An arginine stands out in this site on a Death-on-curing family protein from Corynebacterium. Set among leucines and aromatic residues, it offers a binder both a positively charged tip and a long aliphatic stem.

Target sequence: MDIRQVFSLEVIKPLLEELGFVARDWGLVDAALQPPFSTFGGHEFYPDAFSKTAALISSIEDGHPFIDGNKRVGLYLATLMLKAHGLDSFRVPDDEFFDILCRSARGELDVGEIAALLRRHFPSTPGWS

Starting minibinder, 70 residues: MRKMTEEEADEFLEAVKEAFKNAKSDEEAEEILKSALKVAKEQGNDLLVIGILKLIVVLAFQKAQRKQNQ

The binder engages mainly through helix 3, from Asp46, which pairs with that arginine, target Arg72, to Phe61. Each trial mutates the reference, the best design so far, and is compared with it. All structures and binding outcomes here are computed predictions, not measurements.

## Trial 1: position 61

The mutation p.Phe61Leu, in helix 3, is predicted to be harmful. The original ring lies against target Leu80, Lys83 and Ala84. Leucine may be too small to cover this patch, but the mutant cannot be placed reliably on the target, so its contacts are unknown.

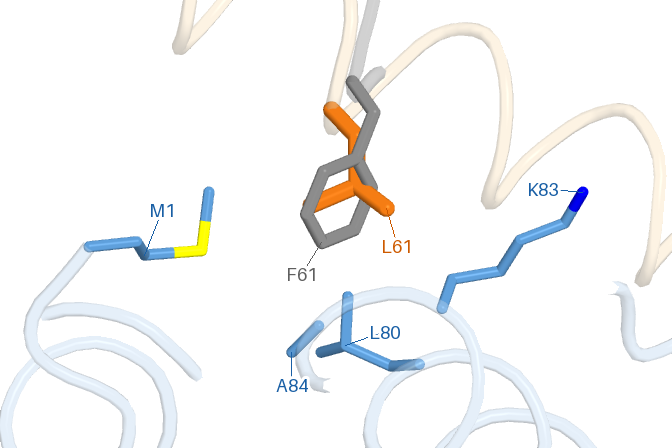
Binder p.Phe61Leu, with the old side chain gray, the new one orange, and target Met1, Leu80, Lys83 and Ala84 blue. Here and below, any dashes link polar atoms that lie close in one sampled model; the description keeps to bonds found in a majority of the models.

## Trial 2: position 53

With p.Leu53Tyr in helix 3, predicted binding is essentially unchanged. Leucine touches target Arg72 and Leu75, while tyrosine keeps Arg72 and trades Leu75 for Leu19, Phe21 and Tyr76. Binder Lys34 gains a salt bridge to target Glu18, and binder Ile56 leaves target Leu19. Gains and losses seem to cancel, and leucine stays.

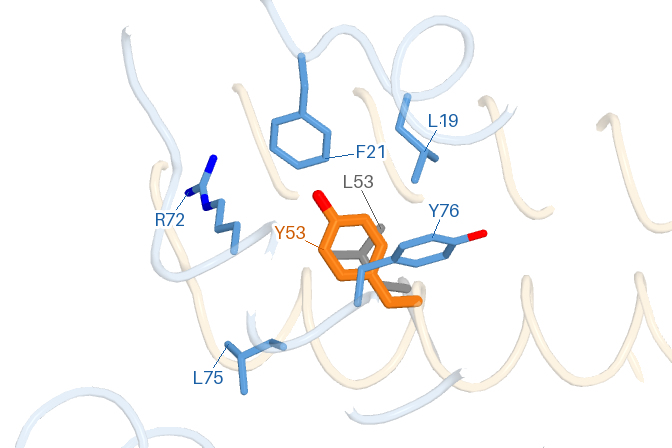
Binder p.Leu53Tyr among target Leu19, Phe21, Arg72, Leu75 and Tyr76.

## Trial 3: position 56

The modelled interaction gets weaker with p.Ile56Val. This helix 3 isoleucine rests on target Leu19, whereas valine, one carbon smaller, only grazes target Tyr76. The lost hydrophobic contact probably matters here because, unlike in trial 2, nothing replaces it.

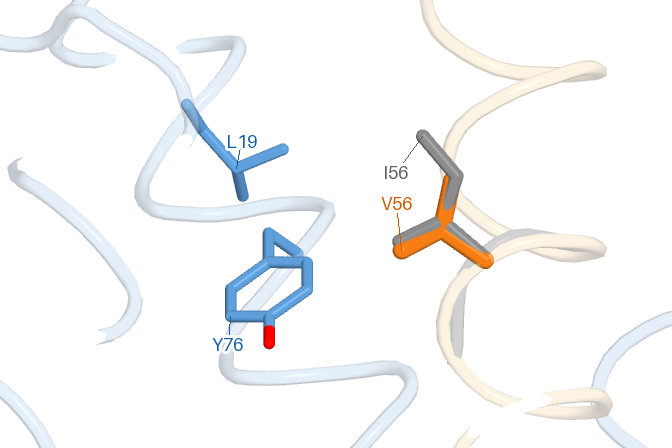
Binder p.Ile56Val with target Leu19 and Tyr76.

## Trial 4: position 46

The calculation disfavors p.Asp46Ser in helix 3. Aspartate forms a salt bridge with target Arg72 and leans on target Phe98. Serine preserves only the Phe98 contact, which suggests that the negative charge is useful.

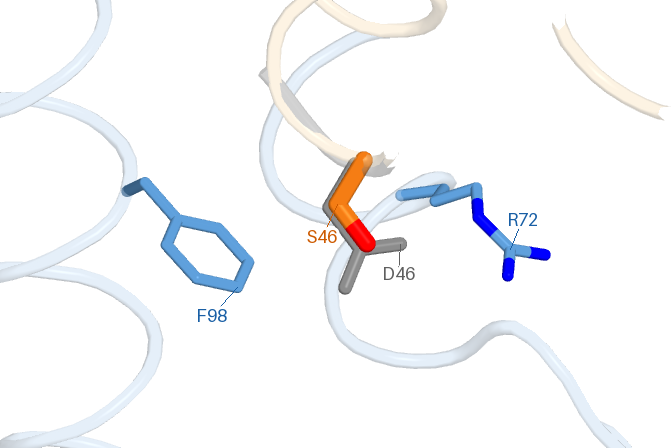
Binder p.Asp46Ser with target Arg72 and Phe98.

## Trial 5: position 55

The helix 3 mutation p.Leu55Glu is predicted to be harmless. Both side chains lie against target Phe90, so glutamate's methylene groups may supply what packing is needed. With no clear gain, the reference keeps leucine.

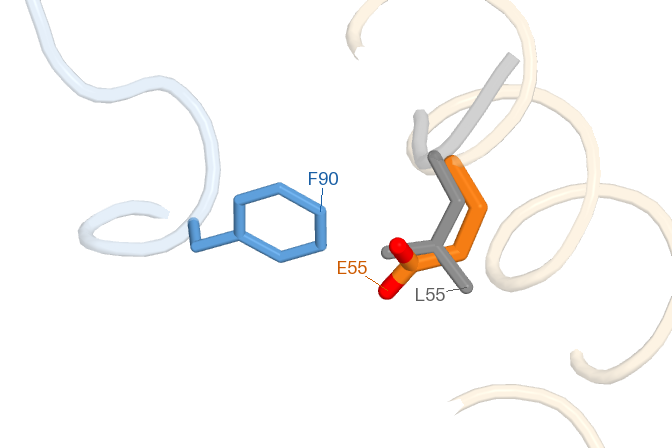
Binder p.Leu55Glu beside target Phe90.

## Trial 6: position 46

With p.Asp46Leu, predicted binding is reduced. Leucine could in principle suit the ring of target Phe98, but it cannot replace aspartate's ion pair with target Arg72. This explanation is tentative, since the model finds no dependable binding arrangement for the mutant.

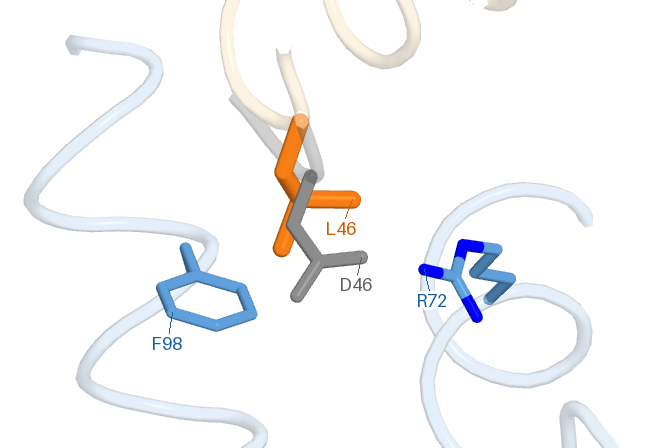
Binder p.Asp46Leu with target Arg72 and Phe98.

## Trial 7: positions 13 and 47

Together, p.Leu13Asn in helix 1 and p.Leu47Phe in helix 3 weaken the modelled interaction. Binder position 13 loses a marginal contact with target Asp94. At position 47, phenylalanine keeps leucine's contacts with target Asp94 and Asp95 but misses Phe98. Either mutation could be responsible.

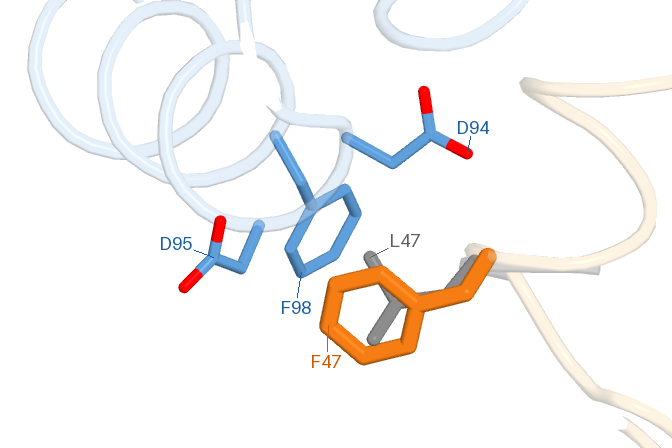
Binder p.Leu47Phe with target Asp94, Asp95 and Phe98.

## Trial 8: position 49

The mutation p.Val49Ala, in helix 3, is predicted to be helpful and enters the reference. Alanine sits against target Arg72, as valine does. Elsewhere, binder Lys41 comes near the similarly charged Arg72, and binder Leu47 leaves target Phe98. These changes do not explain the gain, though a smaller side chain may give the arginine more room.

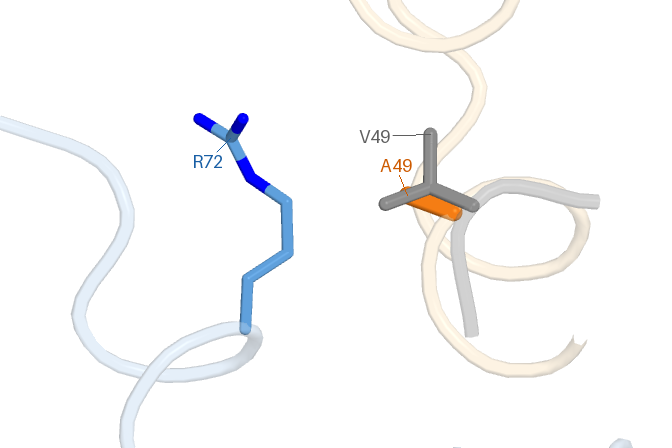
Binder p.Val49Ala beside target Arg72.

## Trial 9: positions 37 and 41

Combining p.Leu37Tyr and p.Lys41Val in helix 2 improves predicted binding, and both are carried forward. Where leucine only brushes target Leu19, tyrosine settles against it and hydrogen-bonds to target Arg72. Valine, just within reach of Arg72, gives up lysine's hydrogen bond to the Leu19 backbone but removes a positive charge beside the arginine. The new contacts, relief of repulsion or both may account for the gain.

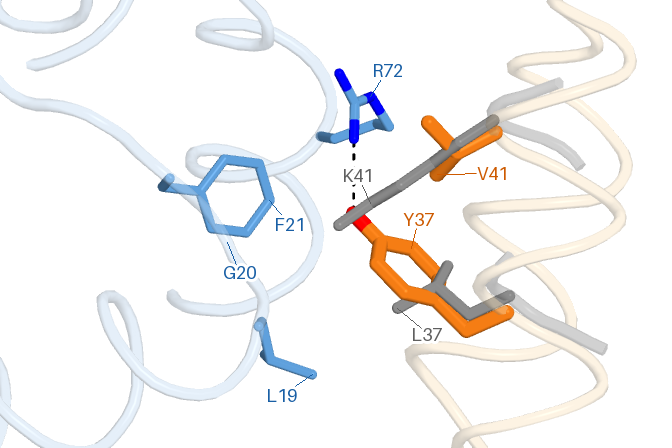
Binder p.Leu37Tyr and p.Lys41Val with target Leu19, Gly20, Phe21 and Arg72.

## Trial 10: positions 46 and 61

With p.Asp46Trp and p.Phe61Leu, the modelled interaction gets much weaker. Tryptophan touches target Arg72 and Phe98 but cannot form the salt bridge. Leucine retains target Leu80 and Lys83 while losing Met1 and Ala84, which the ring reaches in the current reference. In between, binder Ala49, Leu53 and Val57 lose target Arg72, Leu19 and Lys83, respectively. Helix 3 may sit less snugly overall, although the loss cannot be apportioned between the mutations.

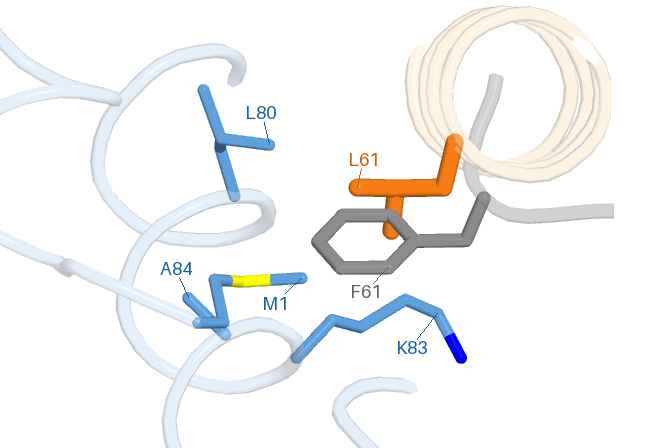
Binder p.Phe61Leu with target Met1, Leu80, Lys83 and Ala84.

## Trial 11: positions 30 and 34

The helix 2 pair p.Glu30Pro and p.Lys34Phe leaves predicted binding about the same and is not retained. Proline removes a negative charge near target Glu18. Phenylalanine still touches Glu18 and adds target Leu19, but forfeits lysine's salt bridge; binder Lys63 pairs with Glu18 instead. Target Arg72 loses its bridge to binder Asp46 and its contact with binder Ala49, and binder Ile50 leaves target Asp94. Gains elsewhere can apparently offset even the loss of the Asp46 bridge.

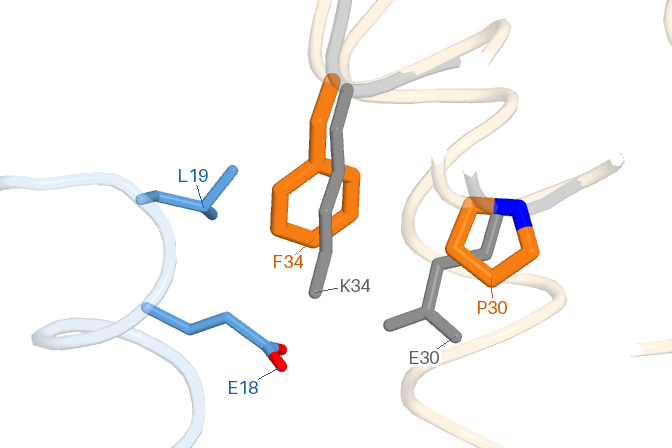
Binder p.Lys34Phe and p.Glu30Pro with target Glu18 and Leu19.

## Trial 12: position 50

The calculation is largely indifferent to p.Ile50Leu in helix 3. Both isomers contact target Leu75 and Asp94, with leucine exchanging Phe98 for Phe97. Binder Asp46 adds packing against target Arg72, and binder Leu53 shifts from target Leu75 to Tyr76. This mostly hydrophobic patch seems to accept either shape, and isoleucine remains.

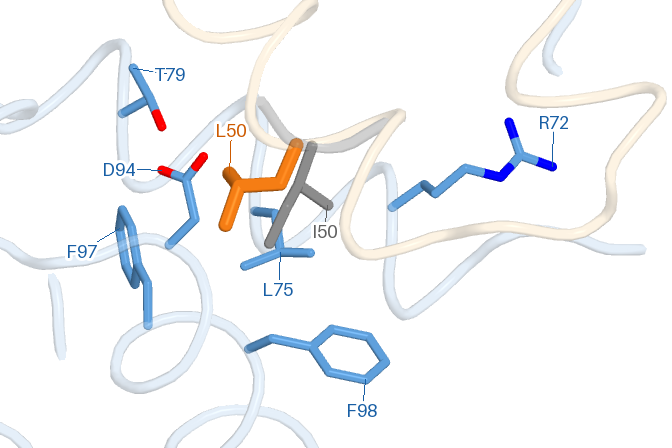
Binder p.Ile50Leu among target Arg72, Leu75, Thr79, Asp94, Phe97 and Phe98.

## Trial 13: position 60

With p.Ala60Glu in helix 3, the modelled interaction gets stronger, giving a new reference. Alanine has no persistent contact, whereas glutamate lies against target Tyr76 and hydrogen-bonds to it. Its length and carboxylate plausibly suit both the ring and the hydroxyl of tyrosine. Meanwhile, binder Lys54 adds packing against target Ser89, and binder Ile50 loses target Asp94.

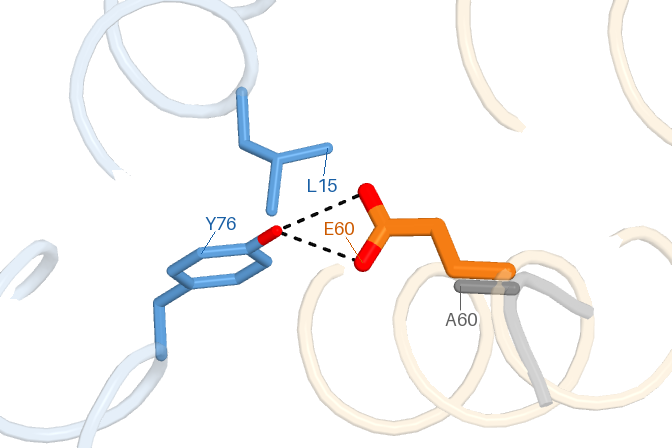
Binder p.Ala60Glu with target Leu15 and Tyr76.

## Trial 14: position 37

The mutation p.Tyr37Val is strongly disfavored by the calculation. Tyrosine's hydrogen bond to target Arg72 disappears, and valine makes no lasting contact. Binder Ile50 regains target Asp94 without making up the difference. This trial isolates position 37 and suggests that tyrosine's reach and hydroxyl matter, though it leaves the contribution of binder Val41 in trial 9 open.

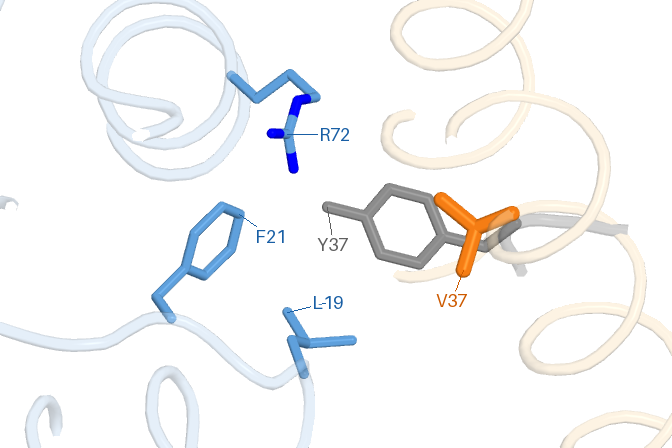
Binder p.Tyr37Val with target Leu19, Phe21 and Arg72.

## Trial 15: positions 53 and 61

When p.Leu53Asn accompanies p.Phe61Glu, predicted binding is greatly reduced. In the reference, binder Leu53 contacts target Leu19, Arg72, Leu75 and Tyr76, and binder Phe61 covers target Leu80, Lys83 and Ala84. Polar replacements probably suit these largely nonpolar contacts poorly. However, the mutant's placement is too uncertain to interpret, and the two effects cannot be separated.

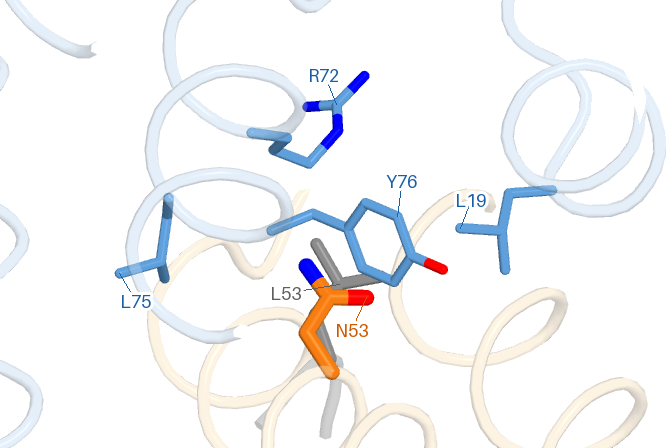
Binder p.Leu53Asn with target Leu19, Arg72, Leu75 and Tyr76.

## Trial 16: position 49

The mutation p.Ala49Gln is predicted to be very harmful. Glutamine keeps alanine's contact with target Arg72 and adds a hydrogen bond to it, while binder Ile50 regains target Asp94. Yet binder Asp46 loses its salt bridge to the arginine. Since trial 11 tolerates that loss, crowding may also contribute, which would fit the calculation's preference for alanine over valine. An added hydrogen bond can cost more than it supplies.

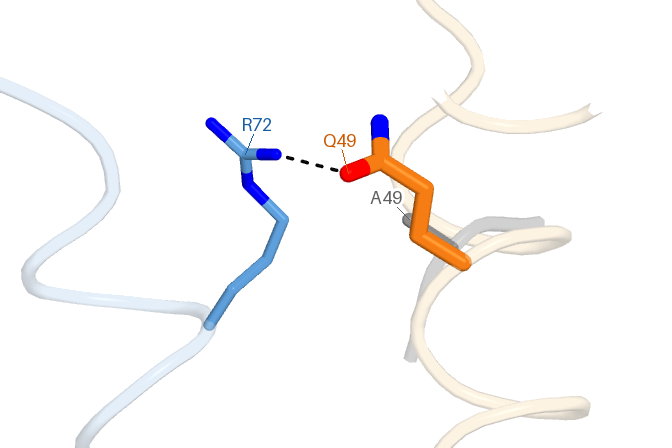
Binder p.Ala49Gln beside target Arg72.

## Trial 17: position 55

Introducing p.Leu55Arg weakens the modelled interaction. The contact with target Phe90 survives, but others rearrange. Binder Lys54 moves from target Thr79 to Leu75, binder Tyr37 replaces binder Leu53 against target Leu19, and binder Ala49 leaves target Arg72. Because glutamate is tolerated here, arginine's length or positive charge is a likelier cause than polarity alone.

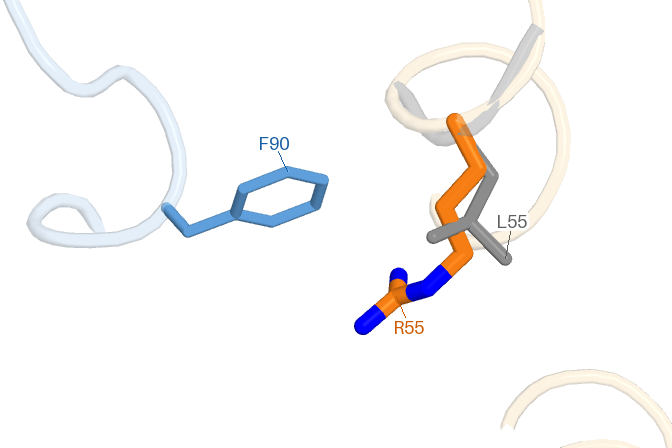
Binder p.Leu55Arg beside target Phe90.

## Trial 18: position 53

With p.Leu53Ile, predicted binding is reduced. Isoleucine keeps target Arg72, Leu75 and Tyr76 but misses Leu19. Binder Ile56 also loses Leu19, binder Lys54 loses its packing against target Ser89, and binder Ile50 regains target Asp94. Branching next to the backbone may limit reach, whereas leucine and the tolerated tyrosine can both extend to Leu19.

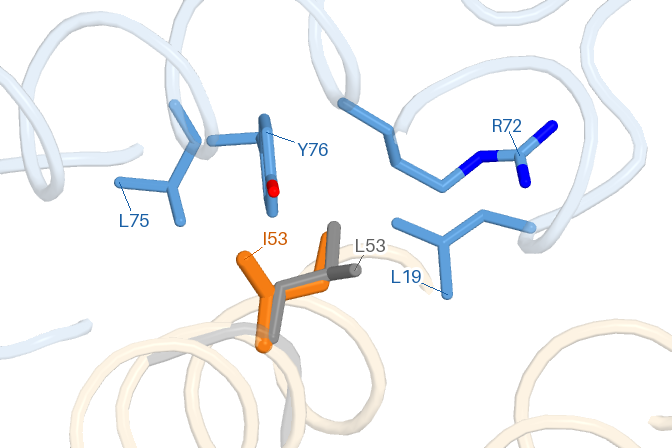
Binder p.Leu53Ile with target Leu19, Arg72, Leu75 and Tyr76.

## The resulting design

The best design overall is the reference from trial 13, which carries p.Leu37Tyr, p.Lys41Val, p.Val49Ala and p.Ala60Glu. Its predicted binding is much stronger than that of the starting design, and its interface is modelled with confidence.

Final sequence: MRKMTEEEADEFLEAVKEAFKNAKSDEEAEEILKSAYKVAVEQGNDLLAIGILKLIVVLEFQKAQRKQNQ

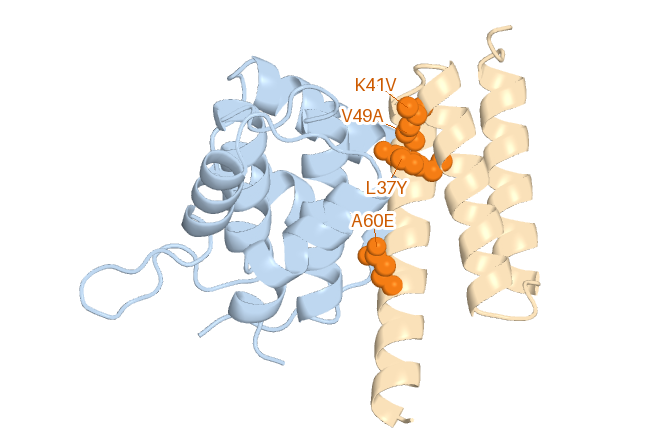
The final complex, with the target pale blue, the binder pale orange, and side chains that differ from the start as orange spheres.

## What this target wants

Around target Arg72, the predictions favor a binder with a hydrogen-bonding tyrosine at 37, a negatively charged aspartate at 46 and a small alanine at 49. A neutral residue at 41 may help, but that mutation is never tested alone.

Along binder helix 3, they favor leucine at 53 and isoleucine at 56 against target Leu19, glutamate at 60 for target Tyr76, and phenylalanine at 61 over target Leu80, Lys83 and Ala84. Binder Lys54, which bridges to target Asp94 and hydrogen-bonds to the backbone of target Ser89 and Val92, also looks central, as does binder Val57, though neither is varied. There is some freedom in the binder, since leucine at 50, tyrosine at 53 and glutamate at 55 are each predicted to be harmless where tried.

The predictions argue against removing the binder's charge at 46, enlarging 49, shortening 37, 56 or 61, and placing isoleucine at 53 or arginine at 55. They also disfavor making 53 and 61 polar together.